# A Nanobody on a Transposase: Reading the Interface

The target is an ISAs1 family transposase from Allofrancisella inopinata, or possibly one domain of it. Transposases are enzymes that move segments of DNA.

Target sequence: MSTKATASIFHHFEQVSDPRINRKKRHKLIDIFFMTITAVICGANNWVMIEEFCKSKEEWLNNILDLENGIPSHDTFGRVFAALNTQEFIECFNQWMKDI

The binder is a nanobody, a single antibody domain that reaches its target mainly through three loops, CDR1, CDR2 and CDR3.

Starting binder sequence: QVQLQESGGGLVQAGGSLKLSCTASGLDLDYHIVGWFRQIARKKREFVASIYWYNGSTNYLDSVKGRFIISRDDAKNTLYLQMNSLKPEDTAVYYCAAVRASYGSLSLENAKYWGQGTQVTVSS

Here is the predicted structure of the unmutated complex.
Amino acid sequence: MSTKATASIFHHFEQVSDPRINRKKRHKLIDIFFMTITAVICGANNWVMIEEFCKSKEEWLNNILDLENGIPSHDTFGRVFAALNTQEFIECFNQWMKDI
Amino acid sequence: QVQLQESGGGLVQAGGSLKLSCTASGLDLDYHIVGWFRQIARKKREFVASIYWYNGSTNYLDSVKGRFIISRDDAKNTLYLQMNSLKPEDTAVYYCAAVRASYGSLSLENAKYWGQGTQVTVSS
């Protein structure tokens, strides 16, 4: 997948509502999306594998995202995605897939 | 080593045109928003224009909209600012700046990388 395709994630997913009510957010929602999407494309199929992928690619991710708080735990990924508006996310994902 | 290098500043008469360049090294620009700020004497830097590198989407300060055109050349890693219909009020040091695209916009508060600036002087 090309650099331009991965960069387009920031455009396509920026409108998804952040379900977290708490203002103590260690990771931006768009960063969580970028990490999850790239991990899944690279073969991760559960939250533990997503965390493992992200930790193995932390240098690359930091060059793109500026991760002040490192890589989220698999529990953080899971909680955020369990609370998302799934229709918003799915619509963004479908549009992104059409454009790449 | 990230570097942003501006060039193209100078003295121009009011109503004239000038084109600024900014060459970037050490960044993967497709993951950045890149743009221009200016500092009028004794004032804080103000946003002028920005571009999302990967798709070319632009944003402008209202007072320059229609007169200034931001663009980029991906092959040369070079950002441009074409400044037309220049006014004495446009006199400033112009700075190139960048932030990671994940921040959603380029602002004085979030800009991470800065050039050293190039002087533009518009005579009346």
């Amino acid at each position: 997948m090309s650099t331009k395709a991965t960069a387009s994630i920031f455009h396509h997913f920026e409108q998804v509502s952040d379900p977290r009510i708490n203002r103590k957010k260690r990771h931006k929602l768009i960063d969580i999306f970028f990490m999850t999407i790239t991990a899944v494309i690279c073969g991760a199929n559960n939250w533990v594998m997503i965390e493992e992928f992200c930790k193995s690619k932390e240098e690359w991710l930091n060059n793109i995202l500026d991760l002040e708080n490192g890589i989220p735990s698999h529990d953080t990924f899971g909680r955020v995605f369990a609370a998302l508006n799934t229709q918003e996310f799915i619509e963004c994902f479908n549009q992104w897939m059409k454009d790449i | 080593q990230v570097q942003l290098q501006e060039s193209g500043g100078g003295l121009v008469q009011a109503g004239g045109s000038l084109k600024l360049s900014c060459t970037a090294s050490g960044l993967d620009l497709d993951y950045h928003i890149v743009g221009w700020f200016r500092q009028i004497a004794r004032k804080k830097r103000e946003f002028v224009a920005s571009i999302y590198w990967y798709n070319g989407s632009t944003n402008y300060l209202d007072s320059v909209k229609g007169r200034f055109i931001i663009s980029r050349d991906d092959a040369k890693n070079t950002l441009y600012l074409q400044m037309n219909s220049l006014k004495p009020e446009d006199t400033a040091v112009y700075y190139c700046a960048a932030v990671r695209a994940s921040y959603g916009s380029l602002s004085l508060e979030n800009a991470k990388y800065w050039g050293q600036g190039t002087q533009v002087t518009v005579s009346s």

Residues are numbered sequentially along each chain, not by an antibody scheme. Nothing here has been tested at the bench: the structures and the effects of the edits are all computed predictions.

## The site and the starting contacts

The site lies mostly on target helices. It offers a greasy patch, including Ala7, Phe10, Phe34 and Ile64, with charged residues such as Lys4 and Asp66 around it.

In the starting model, binder Tyr31 in CDR1 sits against the greasy patch and hydrogen-bonds to target Thr6. Binder Asp30 and Asp74 form salt bridges with target Lys4. Tyr54 in CDR2 covers target Ala7, Ser8 and His11. In CDR3, binder Arg100 lies along target Asn63 to Asp66, Ala101 and Ser102 touch Phe10, and Tyr103 and Lys112 both engage Asp66.

Each trial edits the parent sequence, meaning the best design so far.

## CDR2 beside the first helix

Trial 1 makes the edit p.Asn55Thr in CDR2. The modelled interaction gets weaker, and the parent sequence stays. Asn55 has only a marginal contact with target His11, and the model cannot place Thr55 reliably. The contacts therefore don't explain the drop.

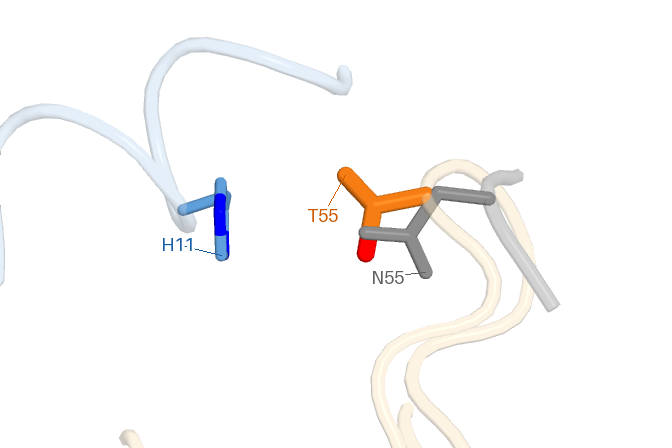
Trial 1, p.Asn55Thr, near target His11: old side chain gray, new one orange, target residue blue. In every panel, a dashed line is a polar contact in that particular model; some don't hold up in repeat predictions, and the text doesn't count them.

Trial 2 stays in CDR2 with p.Tyr54Phe. This edit is predicted to weaken binding, so Tyr54 is kept. The parent tyrosine rests on target Ala7, Ser8 and His11. Phenylalanine keeps the ring and loses only the hydroxyl, which suggests that this polar group matters. That is an inference, since no hydrogen bond is seen for Tyr54 and the pose of Phe54 is uncertain.

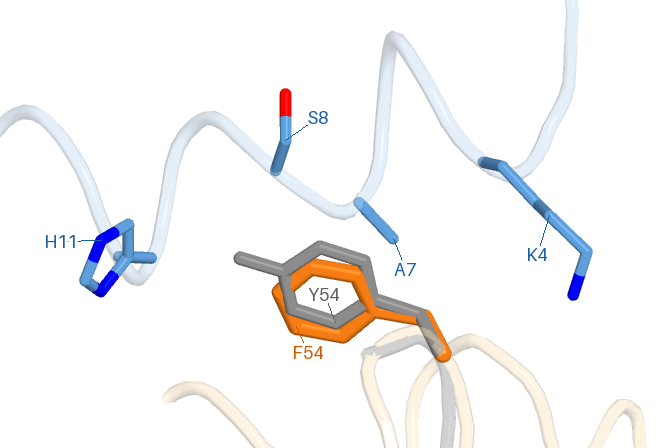
Trial 2, p.Tyr54Phe, with target Lys4, Ala7, Ser8 and His11.

Trial 3 returns to the neighbouring position with p.Asn55Lys. Predicted affinity falls, and the parent sequence is unchanged. A long, positively charged side chain replaces a short, neutral one that only grazes His11. Where it settles is unclear, so the cause is too.

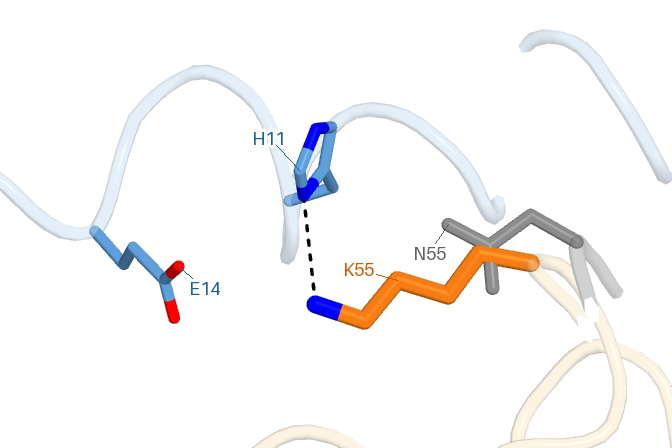
Trial 3, p.Asn55Lys, with target His11 and Glu14.

## CDR1 over the greasy patch, and its neighbours

Trial 4 moves to CDR1 with p.Tyr31Asn. Predicted affinity falls sharply, and Tyr31 stays. The parent tyrosine touches target Thr3, Thr6, Ala7, Phe10, Phe34 and Ile64, and hydrogen-bonds to Thr6. Asparagine is smaller and polar, with no ring, so it probably cannot cover so greasy a surface. Its own contacts can't be read from the model.

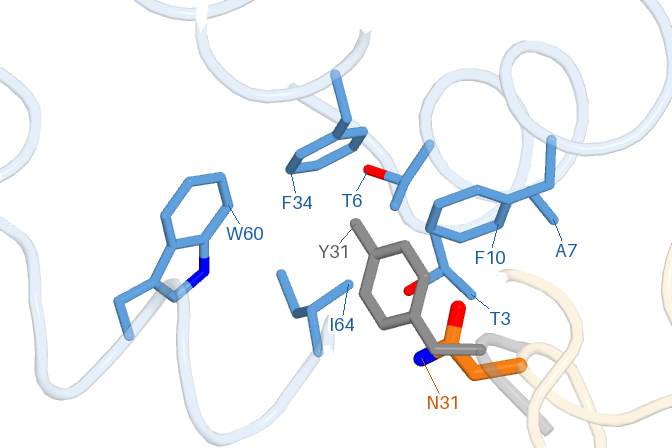
Trial 4, p.Tyr31Asn, with target Thr3, Thr6, Ala7, Phe10, Phe34, Trp60 and Ile64.

Trial 5 is p.Asn55Arg, back in CDR2. The edit is predicted to weaken binding, and Asn55 remains in the parent sequence. Threonine, lysine and arginine have now all done worse here, so neither size nor charge alone accounts for the pattern. The slight contact with His11 offers no better clue.

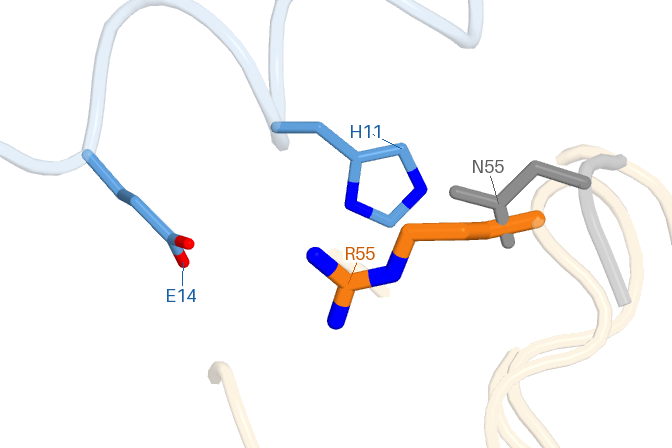
Trial 5, p.Asn55Arg, with target His11 and Glu14.

Trial 6 turns to CDR3 with p.Ser102Leu. The modelled interaction gets much weaker, so the serine is retained. Ser102 is small and lies against target Phe10. Leucine is greasy, which might seem to suit a phenylalanine, but it is also bulkier, and the space may be too tight. With no dependable pose for Leu102, that stays a guess.

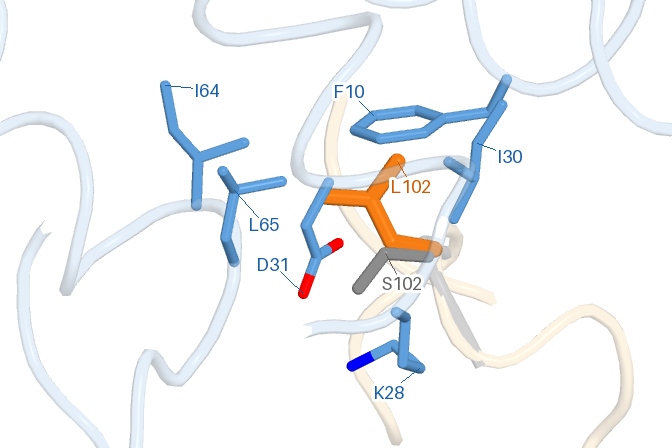
Trial 6, p.Ser102Leu, laid onto the earlier design's pose, with target Phe10, Lys28, Ile30, Asp31, Ile64 and Leu65.

Trial 7 is p.Tyr54Arg. Binding is predicted to weaken greatly, and Tyr54 is kept again. Arginine removes the aromatic ring that lies over target Ala7, Ser8 and His11, and brings in a positive charge. Either change could hurt, and the model doesn't show where Arg54 goes.

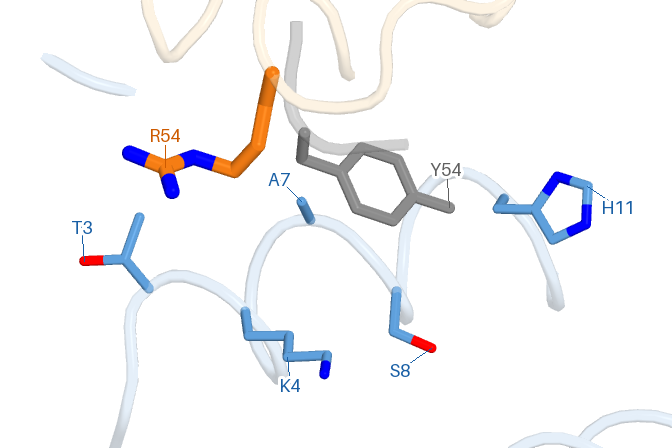
Trial 7, p.Tyr54Arg, with target Thr3, Lys4, Ala7, Ser8 and His11.

Trial 8 revisits the centre of CDR1 with p.Tyr31Val. The modelled interaction gets weaker, and the parent sequence holds. Valine is greasy but much smaller than tyrosine, and it cannot make the side-chain hydrogen bond to target Thr6. The loss is less severe than with asparagine, which fits a position that values greasy contact, though the new pose is unresolved.

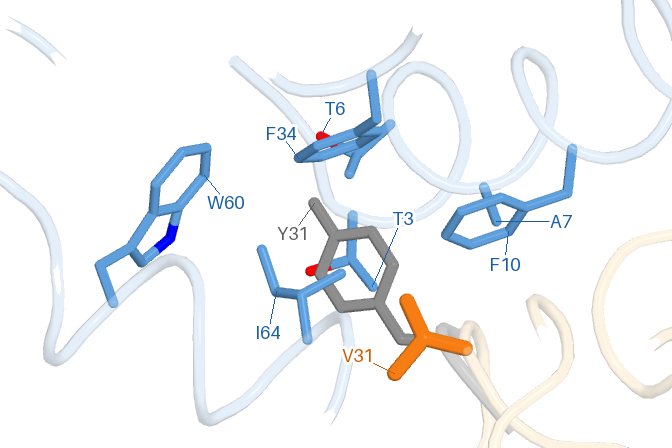
Trial 8, p.Tyr31Val, with target Thr3, Thr6, Ala7, Phe10, Phe34, Trp60 and Ile64.

Trial 9 stays in CDR1 with p.Asp28Arg. Predicted affinity is essentially unchanged, and the edit is not carried forward. Asp28 has only a faint contact with target Thr3, and Arg28 finds no stable partner. Elsewhere, the salt bridges from binder Asp30 and Asp74 to target Lys4 disappear, as does Arg100's hydrogen bond to the backbone of Asn63. The contacts alone don't show why such losses cost so little.

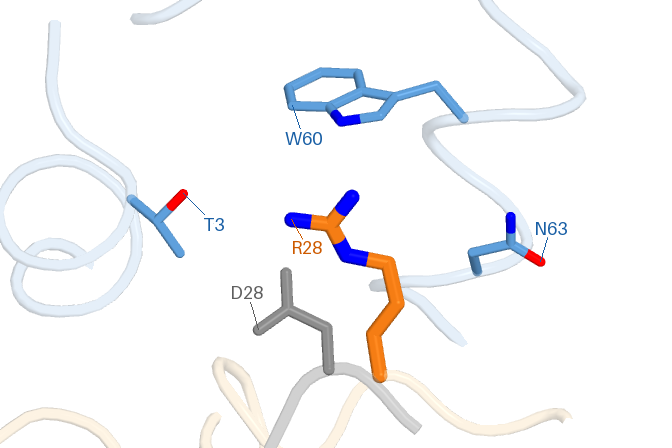
Trial 9, p.Asp28Arg, with target Thr3, Trp60 and Asn63.

Trial 10 is p.Asn55Tyr. Predicted affinity drops a long way, and Asn55 stays. An aromatic side chain serves well next door at position 54, but that preference does not transfer to position 55. Tyrosine is much larger than asparagine, so crowding is possible, though the model gives no firm placement to confirm it.

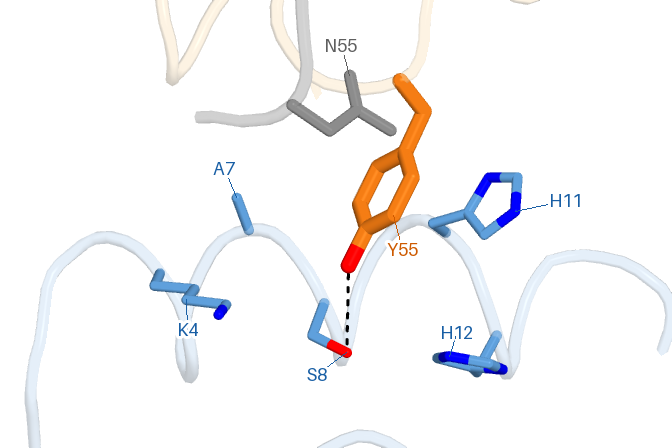
Trial 10, p.Asn55Tyr, with target Lys4, Ala7, Ser8, His11 and His12.

Trial 11 is p.Tyr31Gly. The edit is predicted to weaken binding severely, and the parent tyrosine remains. Glycine has no side chain to fill the space over the greasy patch or to bond with target Thr6. Of all the replacements at this position, this is the easiest to rationalise, even without a trusted pose.

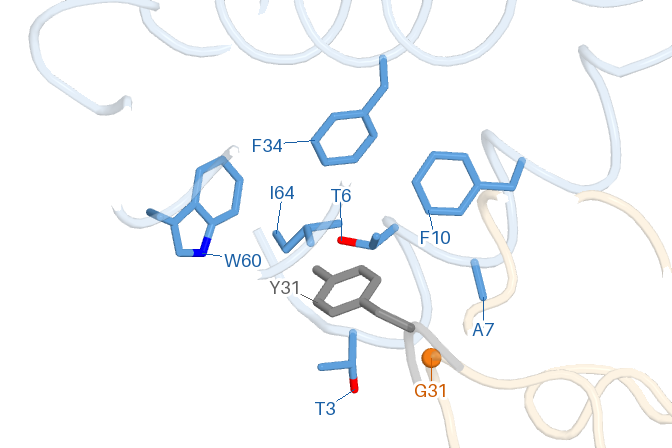
Trial 11, p.Tyr31Gly, with target Thr3, Thr6, Ala7, Phe10, Phe34, Trp60 and Ile64.

## CDR3 along Asn63 to Asp66

Trial 12 combines two CDR3 edits, p.Ser102Asp and p.Lys112Arg. Together they weaken the modelled interaction, and neither is kept. Ser102 lies against target Phe10, and Lys112 forms a salt bridge with Asp66. Arginine keeps the positive charge at 112, whereas aspartate puts a negative charge beside an aromatic ring. That makes aspartate the likelier problem, but the pair was never separated and neither new contact is clear.

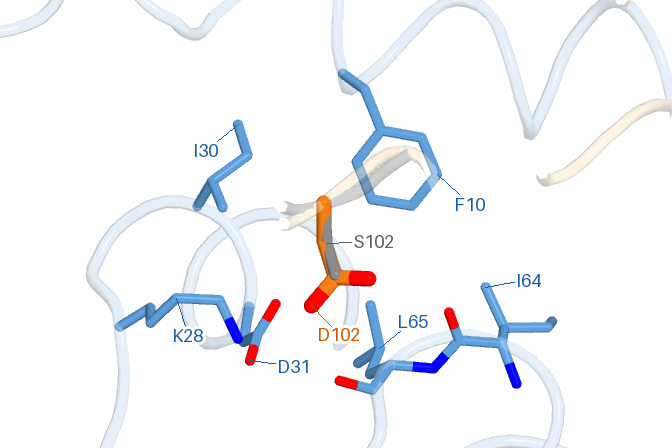
Trial 12, p.Ser102Asp, laid onto the earlier design's pose, with target Phe10, Lys28, Ile30, Asp31, Ile64 and Leu65.

Trial 13 is p.Arg100Lys. The modelled interaction gets stronger, and Lys100 joins the parent sequence. Arg100 touches target Asn63, Ile64, Leu65 and Asp66, and hydrogen-bonds to the backbone of Asn63. Lys100 touches fewer residues but bonds to the backbones of both Asn62 and Asn63, and adds a salt bridge with Asp66. Pairing opposite charges there plausibly helps.

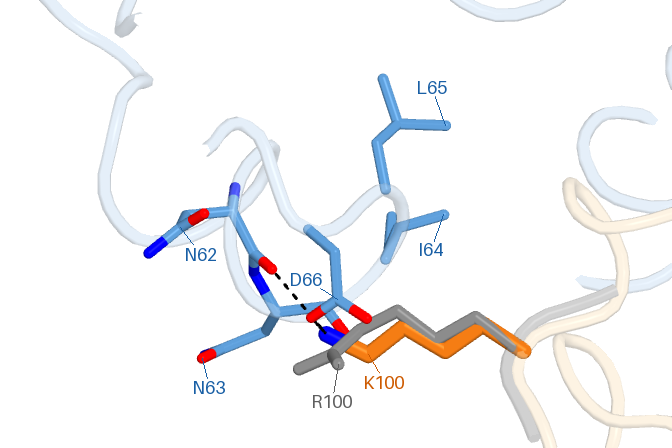
Trial 13, p.Arg100Lys, with target Asn62, Asn63, Ile64, Leu65 and Asp66.

Trial 14 tests p.Tyr31Arg in this new parent. Predicted affinity falls steeply, and Tyr31 stays. It still covers target Thr3, Thr6, Ala7, Phe10 and Ile64. A charged arginine is likely to be a poor match for the greasy part of that surface, although its position is not settled.

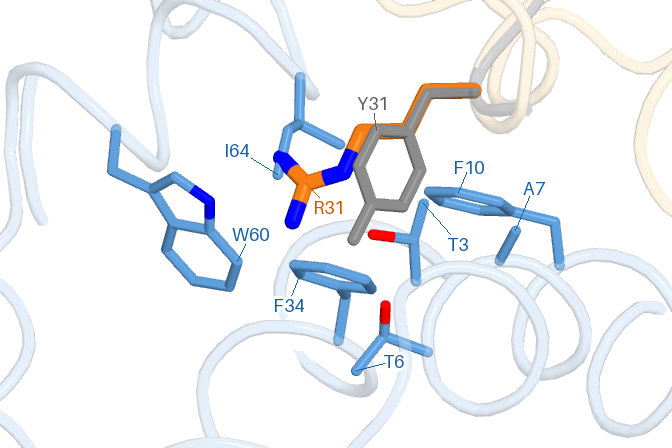
Trial 14, p.Tyr31Arg, laid onto the earlier design's pose, with target Thr3, Thr6, Ala7, Phe10, Phe34, Trp60 and Ile64.

Trial 15 is p.Tyr31Thr. Binding is again predicted to weaken greatly, leaving the parent sequence as it was. Threonine keeps a hydroxyl but has little bulk and no ring, which suggests that a hydroxyl alone is not enough here. The model leaves its contacts open.

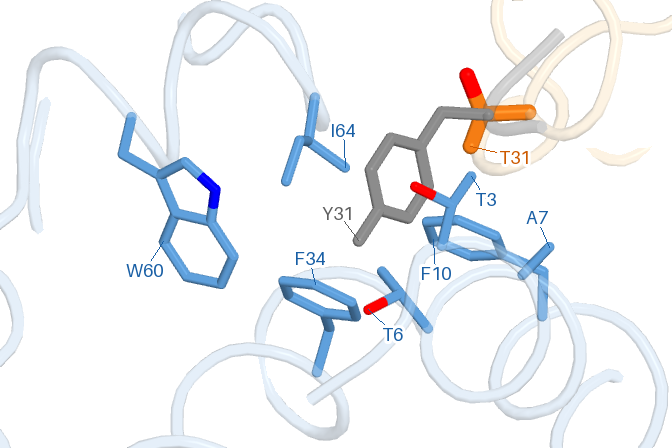
Trial 15, p.Tyr31Thr, with target Thr3, Thr6, Ala7, Phe10, Phe34, Trp60 and Ile64.

Trial 16 is p.Tyr103Arg, in CDR3. Predicted affinity barely moves, and Tyr103 is kept. The tyrosine's hydrogen bond to target Asp66 gives way to a salt bridge with the same residue, but Arg103 also sits close to Lys28, another positive charge. Attraction and repulsion may roughly cancel. Nearby, Lys100 gains a hydrogen bond to the backbone of Leu65 and no longer lies against Asp66.

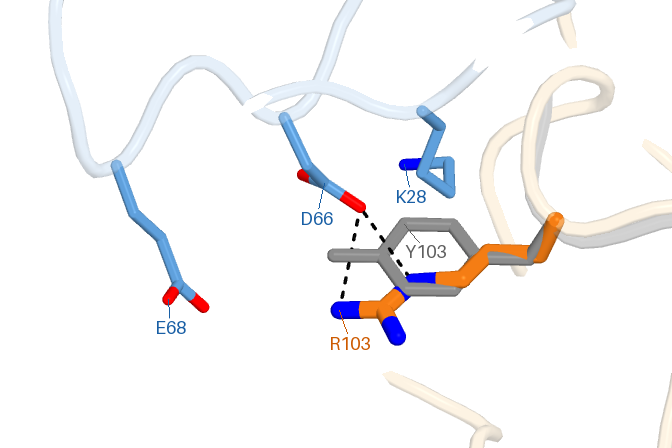
Trial 16, p.Tyr103Arg, with target Lys28, Asp66 and Glu68.

## CDR1 and CDR3 together

Trial 17 pairs p.Asp30Ile in CDR1 with p.Lys100Thr in CDR3. The modelled interaction gets much stronger, and both edits enter the parent sequence. Ile30 still touches target Thr3 and Lys4, but without the salt bridge to Lys4, and binder Asp74 loses its own. Thr100 gives up the charge pairing with Asp66, lies against Leu65 and hydrogen-bonds to the backbone of Ile64. New hydrogen bonds also appear from binder His32 to the backbone of Asn63, and from Ser102 to Lys28 and Asp31. These may offset the lost charge pairs, but the credit cannot be divided between the two edits.

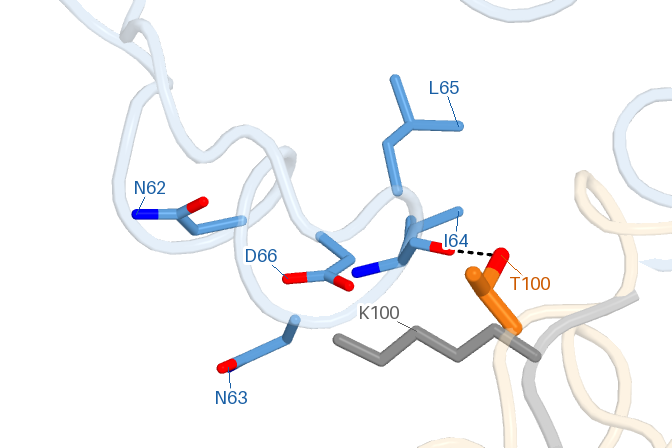
Trial 17, p.Lys100Thr, one of the two edits, with target Asn62, Asn63, Ile64, Leu65 and Asp66.

Trial 18 is p.Ala101Leu. Predicted affinity rises, and Leu101 is carried forward. Ala101 touches only target Phe10, while the larger, greasy leucine reaches both Ala7 and Phe10. There is a price: Tyr31 loses its hydrogen bond to Thr6 and its contact with Phe10, and His32 loses its bond to Asn63. The added greasy contact probably outweighs these losses.

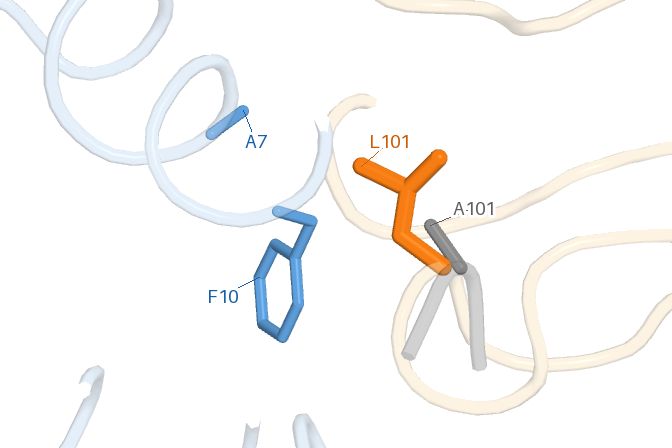
Trial 18, p.Ala101Leu, with target Ala7 and Phe10.

The best design overall is this last parent sequence, which carries Ile30, Thr100 and Leu101. Its binding is predicted to be far stronger than that of the starting design.

Final binder sequence: QVQLQESGGGLVQAGGSLKLSCTASGLDLIYHIVGWFRQIARKKREFVASIYWYNGSTNYLDSVKGRFIISRDDAKNTLYLQMNSLKPEDTAVYYCAAVTLSYGSLSLENAKYWGQGTQVTVSS

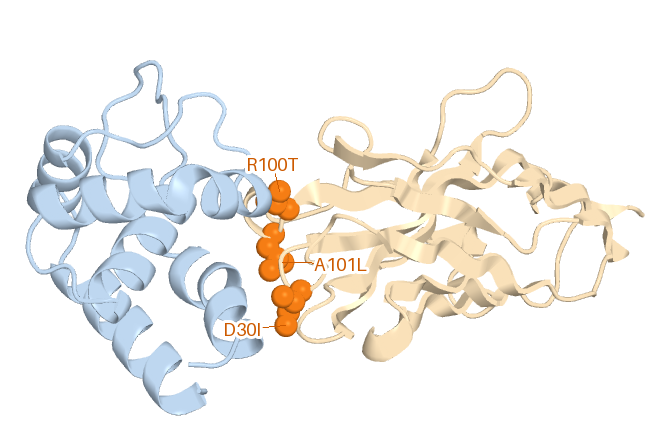
The whole final complex, target pale blue and binder pale orange, with side chains that differ from the start as orange spheres.

## What this target wants from a binder

The predictions favor a large aromatic side chain at binder position 31, over target Ala7 and Ile64. Every replacement tried there, whether small, polar, charged or greasy, is predicted to weaken binding. Position 54 also favors tyrosine over both phenylalanine and arginine. Position 55 is best left as asparagine, though the contacts don't say why.

In CDR3, position 101 favors greasy leucine against target Ala7 and Phe10. Right beside it, position 102 favors small serine: leucine does much worse there, and aspartate does worse in a paired edit. Greasy bulk thus helps at one position and hurts at the next.

At position 100, lysine is favored over arginine, and threonine does better still when it arrives with Ile30. How much each of those two contributes is unknown. Their joint success does suggest that salt bridges to target Lys4 are dispensable in this setting.

Target Asp66 is served by Tyr103 and Lys112 in the final model. Arginine at 103 is predicted to do about as well as tyrosine, and Lys112 was changed only alongside another edit, so its own weight is untested. Position 28 appears tolerant, at least of arginine.

The predictions advise against shrinking or charging position 31, enlarging position 102, or judging an edit by its count of charge pairs alone.